Engineer: The target is a bacterial HicB family antitoxin from a type II toxin-antitoxin system, or possibly one domain of it: MIAKVPLILDPQPEGGYTVTSPLLRGLVTEGDTIAEALHNAQDAFQAMVEMHEYLDEPLPPELFIKHSDGEPLKAEILAPVTLPVPVS

The starting binder is a nanobody: QVQLQESGGGSVQAGGSLRLSCVASGSIRRVTLMDWYRQAPGKQRELVAGIDIIGNIKYGDFVKGRFTISRDNAKNTVYLQMDSLKPEDTAVYYCAALVLSRGGKYSVYWGHGTQVTVSS

A model of the two together, with the target as the first chain:
Amino acid sequence: MIAKVPLILDPQPEGGYTVTSPLLRGLVTEGDTIAEALHNAQDAFQAMVEMHEYLDEPLPPELFIKHSDGEPLKAEILAPVTLPVPVS
Amino acid sequence: QVQLQESGGGSVQAGGSLRLSCVASGSIRRVTLMDWYRQAPGKQRELVAGIDIIGNIKYGDFVKGRFTISRDNAKNTVYLQMDSLKPEDTAVYYCAALVLSRGGKYSVYWGHGTQVTVSS
């Protein structure tokens, strides 16, 4: 089963990001980079899944996508780009 | 590892007040969410109030302004001020927290619960 969790990465003045989700109360994480922030959000999401299972409280069904084993998954990344400085 | 310890439960007459506290301790890097749940005999555990590290608050519908949640982030402590208590509030109250451990993993931890009893 695969979830597509909407996230908001809010840049912080000191650098890095705070991450929240509009669909999941309590999913609040941080990261120094986009990659770290997304990794931490995935880890925290699994903890929230376990909490909801313990409480017998279903997660919002719109989080879950239909996917058959062996089907390709479509994905995107958020990637910072640093362009090389021209040598003069 | 991580422990949550509730305190402040007890017996009061209807209309009375109690203040619950929950302290998270152990190998903690950050506590991002602290919630209070309650469970009466024969009922499911239900959210009373929750607060996250950025200050978002949620109350269960039955609270109706009678309870106030707050937290002290420096002490990893959450408080629940319970006013205008009713016999229907009689339950075991549990603290729950979403914790980033020093090992870098998020987990949910639960306290052992504190009994609140409200007499008519």
């Amino acid at each position: 089963m695969i979830a597509k969790v909407p996230l908001i990465l809010d840049p912080q003045p000191e650098g890095g990001y705070t991450v929240t989700s509009p669909l999941l109360r309590g999913l609040v994480t941080e990261g120094d980079t986009i990659a770290e922030a997304l990794h931490n959000a995935q880890d925290a999401f699994q903890a929230m899944v376990e909490m909801h299972e313990y409480l017998d409280e279903p997660l919002p069904p719109e989080l879950f996508i239909k996917h058959s084993d062996g089907e390709p998954l479509k994905a995107e990344i958020l990637a910072p780009v640093t362009l090389p400085v021209p040598v003069s | 590892q991580v422990q949550l310890q509730e305190s402040g439960g007890g017996s009061v007459q209807a209309g009375g007040s109690l203040r619950l506290s929950c302290v998270a301790s152990g190998s903690i890097r950050r506590v991002t969410l602290m919630d209070w749940y309650r469970q009466a005999p024969g009922k499911q555990r239900e959210l009373v109030a929750g607060i996250d590290i950025i200050g978002n608050i949620k109350y269960g519908d039955f609270v109706k302004g009678r309870f106030t949640i707050s937290r002290d982030n420096a002490k990893n402590t959450v408080y629940l001020q319970m006013d205008s208590l009713k016999p229907e509030d009689t339950a075991v109250y549990y603290c729950a927290a979403l914790v980033l451990s020093r090992g870098g993993k998020y987990s949910v931890y639960w306290g052992h619960g504190t009994q609140v009893t409200v007499s008519s």

Where does it sit?

Analyst: Across a strand carrying target Val28, Thr29 and Glu30, a loop with Arg25 and Gly26, and a helical face including Asp43, Ala47, Met51 and Leu55. Numbering is sequential along each chain, with no antibody scheme. All structures and binding effects here are computed by a model, not measured.

Engineer: The first trial puts Arg30→Asn/Asp35→Gln/Leu98→Trp/Tyr106→Leu into the binder. What happens?

Analyst: Predicted affinity is far lower. The CDR1 edits remove the charges that pair with target Glu30 and Arg25, while CDR3 gives up a ring lying against target Thr29, Asn40, Asp43 and Ala44. The model finds no reliable pose, so the cause is unclear.

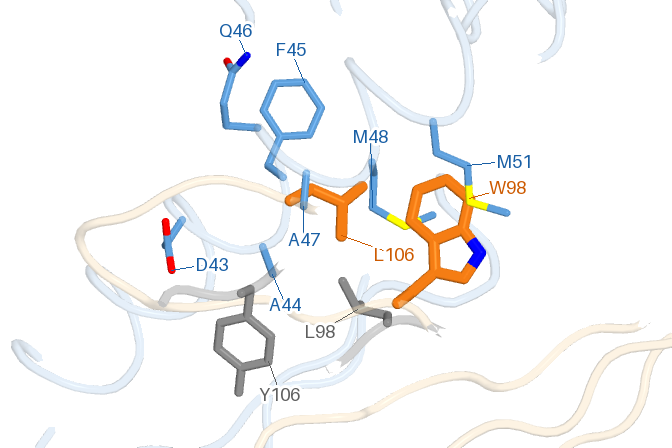
Tyr106→Leu and Leu98→Trp, laid onto the earlier pose near target Asp43, Ala47 and Met48, with old side chains gray, new ones orange and target residues blue. Throughout, dashed lines are the polar contacts of just the one model drawn; a bond that most other predictions lack is treated as absent in the text.

Engineer: What about Gly50→Met/Ser107→Ala?

Analyst: This is expected to reduce affinity sharply. Gly50 in CDR2 only grazes target Arg25, as Ser107 in CDR3 does target Ala47. Methionine may need room that glycine leaves free, but the variant's placement is too uncertain to confirm that.

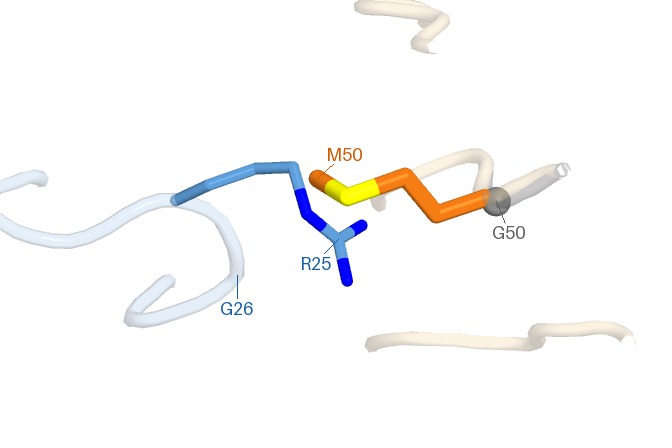
Gly50→Met, laid onto the earlier pose beside target Arg25 and Gly26.

Engineer: And Arg30→Met/Lys58→Glu/Lys105→Arg/Tyr106→Trp?

Analyst: It is much less likely to bind, by the model. Met30 still touches target Glu30 but loses the salt bridge. Glu58 in CDR2 gains one with target Arg25, and Arg105 keeps the pairing with target Asp43. Trp106 hydrogen-bonds to target Thr29 and reaches Val28 while leaving Asn40. These mixed changes don't explain so large a drop.

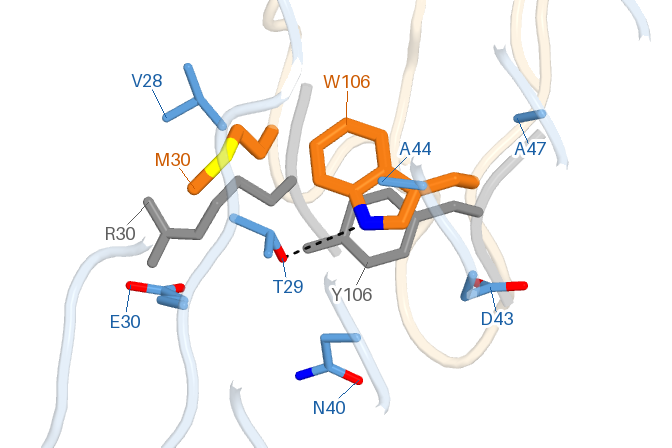
Tyr106→Trp and Arg30→Met near target Thr29, Glu30 and Asp43.

Engineer: How does Arg30→Tyr/Asp35→Tyr/Ala96→Gln/Val108→Trp fare?

Analyst: It is predicted to destabilize the complex severely. Both CDR1 salt bridges are given up, and CDR3 grows bulkier where Ala96 skims target Met51 and Val108 rests on target Ala47 and Met51. Lost charge or crowding could be responsible; no dependable pose emerges.

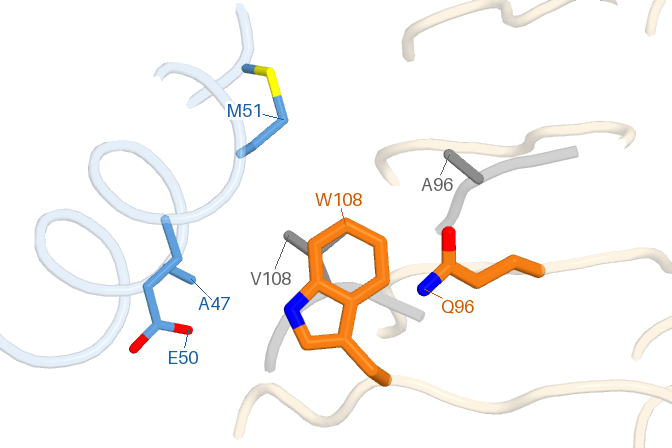
Val108→Trp and Ala96→Gln near target Ala47, Glu50 and Met51.

Engineer: Next, Leu33→Ile/Gly50→Pro/Gly104→Asp/Tyr106→Arg.

Analyst: Predicted affinity falls a long way, and the model cannot place the binder with confidence. Leu33 in CDR1 normally lies on target Gly26. Proline restricts the CDR2 backbone, Asp104 puts a negative charge near target Asp43, and position 106 loses its ring. Any of these might contribute.

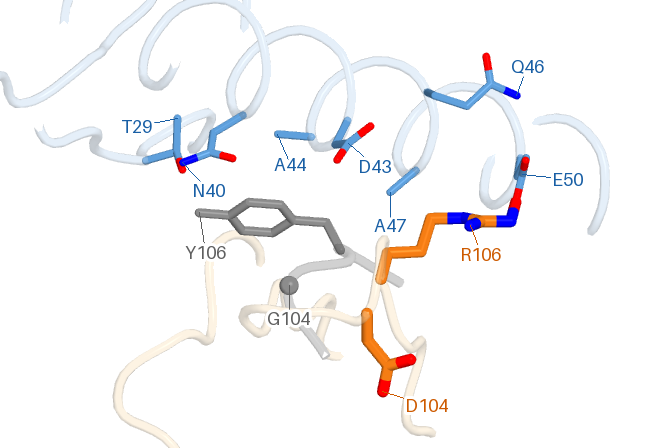
Tyr106→Arg and Gly104→Asp near target Asn40, Asp43 and Ala44.

Engineer: What does Leu33→Ile/Ile54→Arg/Lys105→Asn/Ser107→Gly do?

Analyst: By the model, binding becomes far less likely. Asparagine cannot replace the Lys105 salt bridge to target Asp43, and arginine brings a long charged chain to a CDR2 position that just brushes target Thr18 and Thr20. Without a trustworthy pose, those remain suspicions. The starting design is still the current lead.

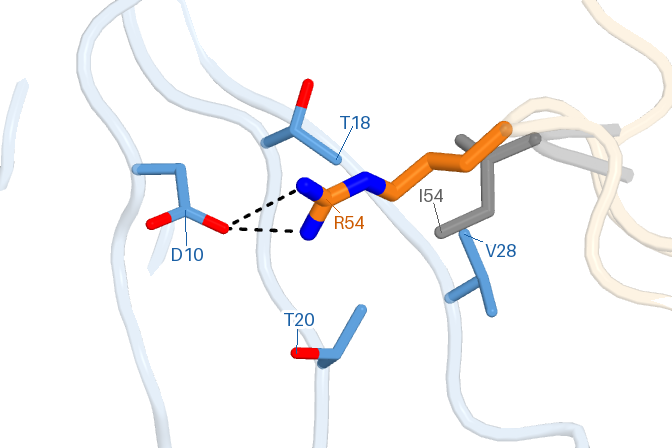
Ile54→Arg near target Thr18, Thr20 and Val28.

Engineer: And Arg30→Met/Leu33→Met/Asn56→Arg/Tyr106→His?

Analyst: This is expected to enhance affinity, and all four edits carry into the current lead. Flexible Met33 reaches target Arg25 and Met51 as well as Gly26. Asn56 in CDR2 has no steady partner, whereas Arg56 lies against target Arg25 and hydrogen-bonds to the backbone of target Ser21. His106 keeps a ring against the helix and adds hydrogen bonds to target Thr29 and Asp43.

Met30 gives up the salt bridge to target Glu30, but binder Arg29 takes it over. Binder Thr32 moves its hydrogen bond from the backbone of target Val28 to Gly26, and binder Tyr37 gains one to target Glu57. The credit belongs to the set.

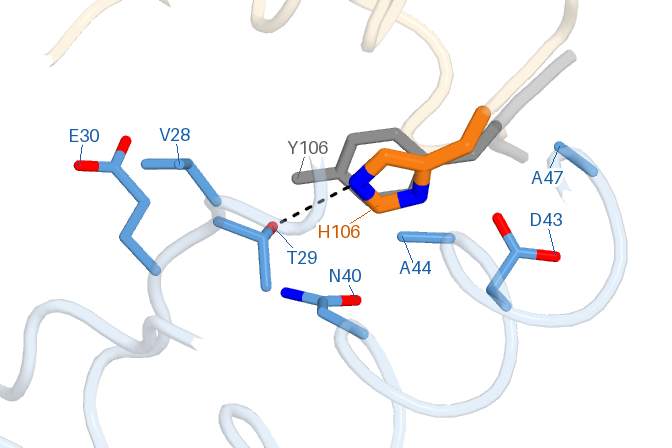
Tyr106→His among target Thr29, Asn40, Asp43 and Ala44.

Engineer: From there, Thr32→Asp/Ile54→Glu?

Analyst: Predicted affinity is lower. Asp32 stays against target Val28 but loses the hydrogen bond to the Gly26 backbone. Glu54 abandons the contact Ile54 makes with Val28 in the current lead, and only skims target Thr18. Two carboxylates are probably poor company for a nonpolar valine.

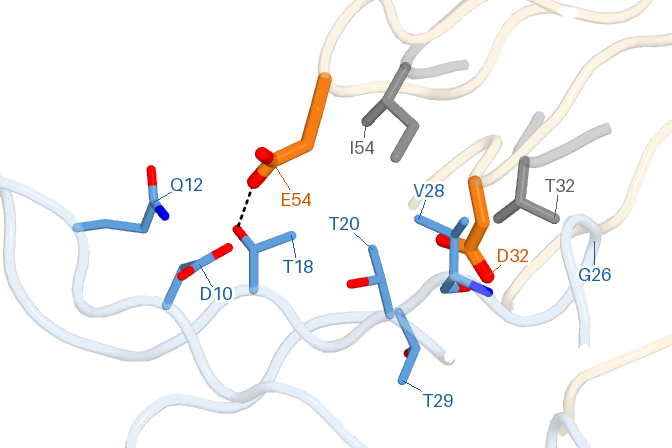
Ile54→Glu and Thr32→Asp around target Thr18, Gly26 and Val28.

Engineer: What about Arg29→Gly/Thr32→Tyr/Arg56→Ser/Gly104→Ser?

Analyst: Predicted affinity is essentially unchanged, so the current lead stays. Gly29 loses the salt bridge to target Glu30, and Ser56 lets go of target Ser21 and Arg25. Tyr32 drops the Gly26 bond but spreads along target Val28, Thr29 and Glu30, hydrogen-bonding to the last. Ser104 remains peripheral. Gains and losses may cancel.

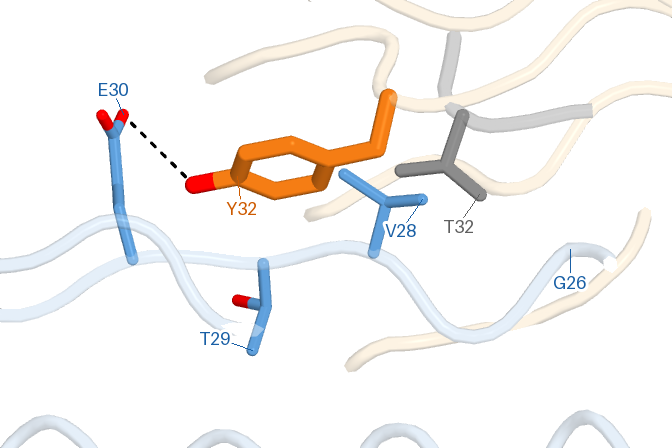
Thr32→Tyr beside target Val28, Thr29 and Glu30.

Engineer: And Thr32→Ile/Gly50→Asn/Leu100→Glu/Gly104→Lys?

Analyst: The complex is predicted to be greatly destabilized, with no convincing pose. Isoleucine lacks the hydroxyl of Thr32, and Gly50 acquires a side chain. In CDR3, charges replace residues that hardly reach target Thr29, Asn40 and Asp43. Their effects cannot be separated.

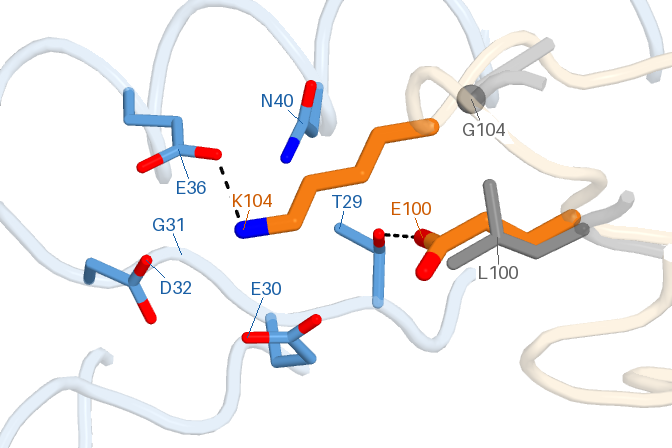
Gly104→Lys and Leu100→Glu near target Thr29, Glu36 and Asn40.

Engineer: How about Ile51→Tyr/Leu98→Phe?

Analyst: It is less likely to bind, by the model. Tyr51 in CDR2 is as marginal to target Arg25 as isoleucine. Phe98 extends the leucine's contact with target Met48 to Ala44 and Ala47, but binder Met30 leaves target Glu30 and binder Ile54 shifts from target Val28 to Thr20. The extra bulk may disturb the fit elsewhere.

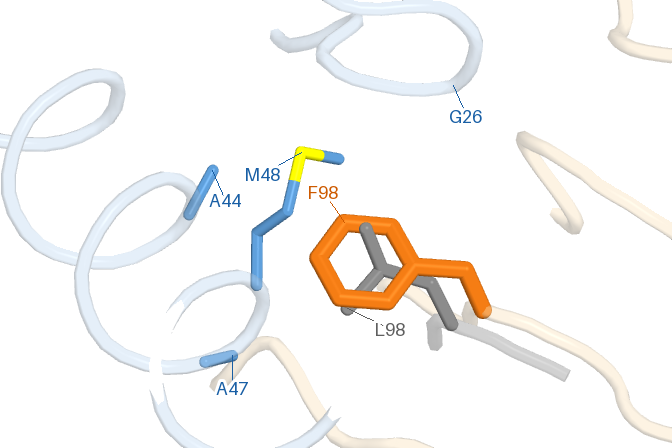
Leu98→Phe near target Ala44, Ala47 and Met48.

Engineer: Then Gly50→Met/Asp52→Trp?

Analyst: A steep loss of affinity is expected. In the current lead, Asp52 of CDR2 nestles against target Arg25 and Gly26 and hydrogen-bonds to the Gly26 backbone. Two large nonpolar side chains plausibly crowd that loop, though the model offers no reliable arrangement.

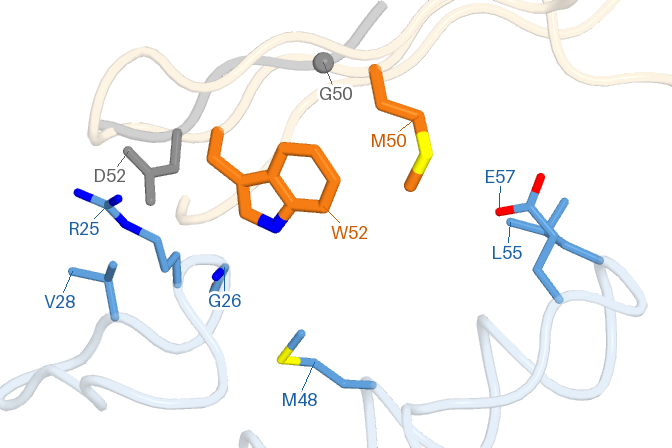
Asp52→Trp and Gly50→Met near target Arg25, Gly26 and Val28.

Engineer: What of Gly50→Ile/Asp52→Glu/Ala96→Ser/Lys105→Glu?

Analyst: Predicted affinity is much lower, and the pose is unresolved. Glu52 keeps its charge but is longer, Ser96 adds polarity near target Met51, and Glu105 could repel nearby target Asp43. Replacement of Gly50 is shared with several other large drops.

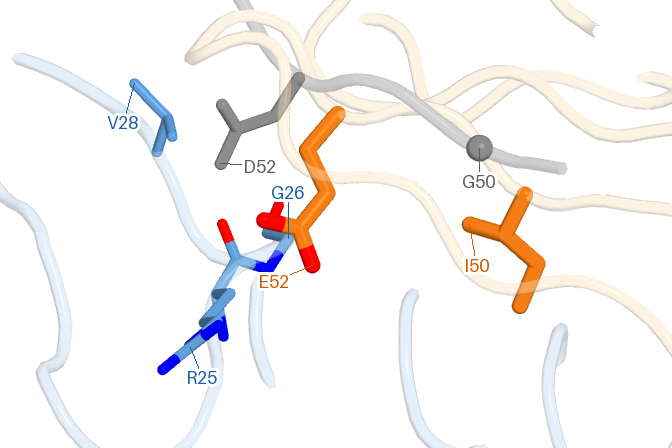
Asp52→Glu and Gly50→Ile near target Arg25, Gly26 and Val28.

Engineer: And Gly50→Glu/Asp52→Tyr/Arg56→Ser/Lys58→Gln?

Analyst: This is predicted to destabilize the complex heavily. Glu50 finds no lasting partner, despite the nearby target Arg25. Tyr52 and Ser56 lose their hydrogen bonds to the backbone of target Gly26 and Ser21, and binder Thr32 and Met33 also release Gly26. Gln58 gains a hydrogen bond to Arg25, apparently too little to compensate.

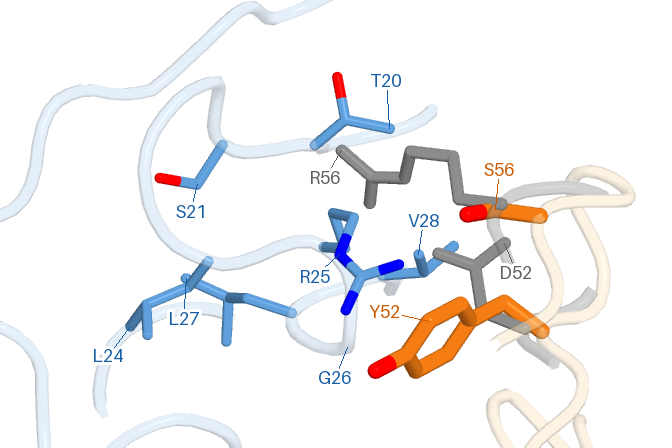
Asp52→Tyr and Arg56→Ser along target Ser21, Arg25 and Gly26.

Engineer: What happens with Met33→Leu/Gly50→Val?

Analyst: The model makes binding far less likely. Leu33 keeps only target Gly26, losing Arg25 and Met51, and Val50 makes no steady contact. Binder Asp35 loses its salt bridge to Arg25, and Thr32 its bond to Gly26. The starting design accommodates Leu33, so I suspect the valine, though this pair doesn't isolate it.

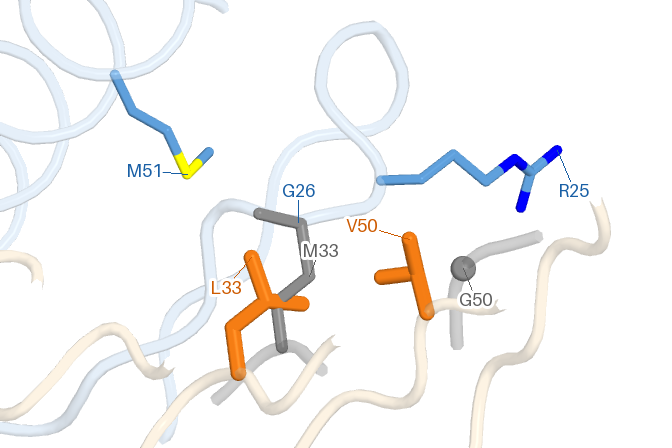
Met33→Leu and Gly50→Val near target Arg25, Gly26 and Met51.

Engineer: And Ile54→Val/Val108→Trp?

Analyst: That is expected to reduce affinity. Val54 still touches target Val28. Trp108 keeps target Met51 and adds packing and a hydrogen bond at target Ala47. However, binder Met33 and Tyr37 both lose Met51, and Tyr37 loses its bond to target Glu57. The large ring seems to gain contacts at its neighbours' expense.

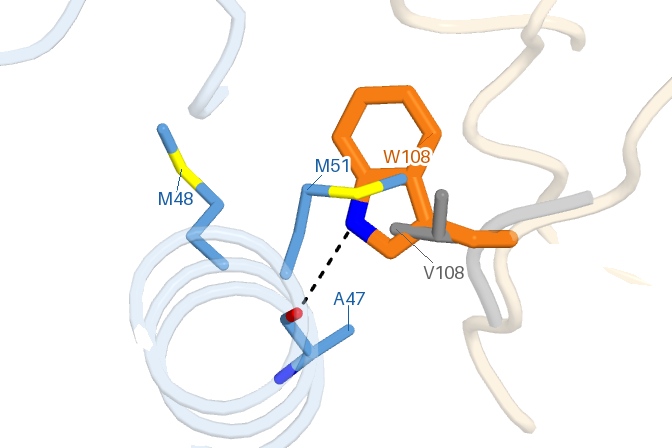
Val108→Trp against target Ala47, Met48 and Met51.

Engineer: How does Asp35→Glu/Gly50→Phe/Asp52→Glu/Ile54→Val do?

Analyst: Predicted affinity is far lower. Glu35 touches target Met51 instead of pairing with Arg25, while Phe50 now lies against that arginine. Glu52 keeps the bond to target Gly26 but trades Arg25 for Val28, and Val54 adds target Thr20. Preserving charge does not preserve the salt bridge here, perhaps because the ring intrudes.

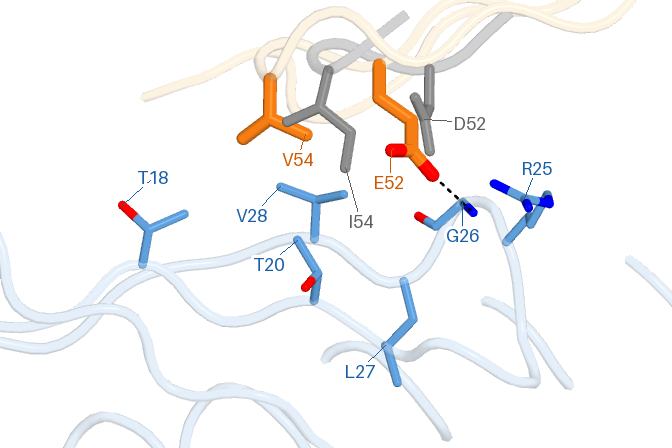
Asp52→Glu and Ile54→Val near target Thr20, Gly26 and Val28.

Engineer: What about Thr32→Ser/Lys58→Glu?

Analyst: These are predicted to stabilize the complex, and both join the current lead. Ser32 stays against target Val28 and hydrogen-bonds to its backbone instead of Gly26. Lys58 sets a positive charge beside target Arg25, whereas Glu58 forms a salt bridge with it. Binder Met30 also gains target Thr29. The charge match is a plausible reason, but Glu58 also appears in the third trial's large drop, so its companions matter.

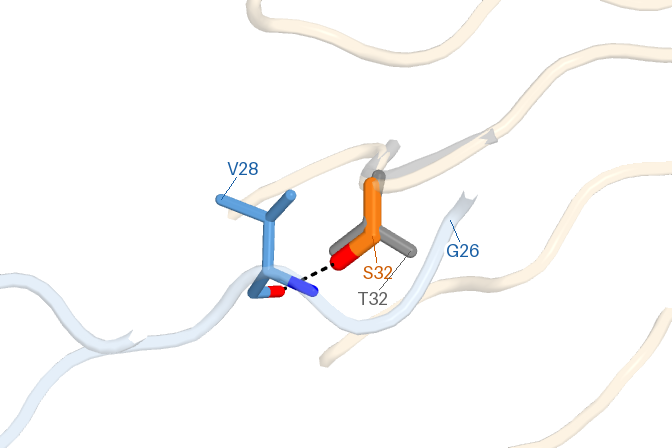
Thr32→Ser beside target Gly26 and Val28.

Engineer: Which design comes out best overall?

Analyst: The one carrying Arg30→Met/Thr32→Ser/Leu33→Met/Asn56→Arg/Lys58→Glu/Tyr106→His. Its modelled interface is confident, and its predicted affinity is far higher than the start's: QVQLQESGGGSVQAGGSLRLSCVASGSIRMVSMMDWYRQAPGKQRELVAGIDIIGRIEYGDFVKGRFTISRDNAKNTVYLQMDSLKPEDTAVYYCAALVLSRGGKHSVYWGHGTQVTVSS

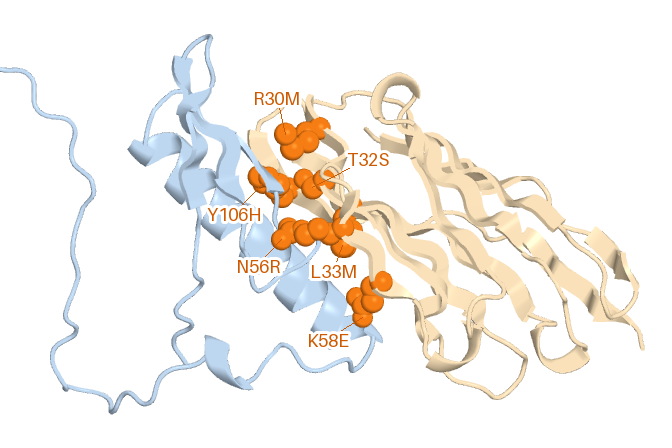
The whole final complex, with the target pale blue, the binder pale orange and side chains that differ from the start as orange spheres.

Engineer: So what does this target want from a binder?

Analyst: The predictions favor surrounding target Arg25 with acidic Asp35 and Glu58, plus packing from Met33, Asp52 and Arg56. The last two also hydrogen-bond to the backbone of that target loop. Along the strand, they favor a small hydroxyl at binder position 32, nonpolar Ile53 and Ile54 against target Val28, and Arg29 paired with target Glu30.

On the helical face, the favored design places Lys105 and the compact polar ring of His106 at target Asp43. Binder Leu98 and Val108 cover target Met48 and Met51, while framework Tyr37, Arg45 and Trp110 gather around target Leu55.

The predictions argue most consistently against replacing binder Gly50: every such variant drops sharply, though always alongside other edits. They also discourage, again from combined edits, changing Asp35 or Asp52, putting charge at position 54, and placing large rings at 98 or 108.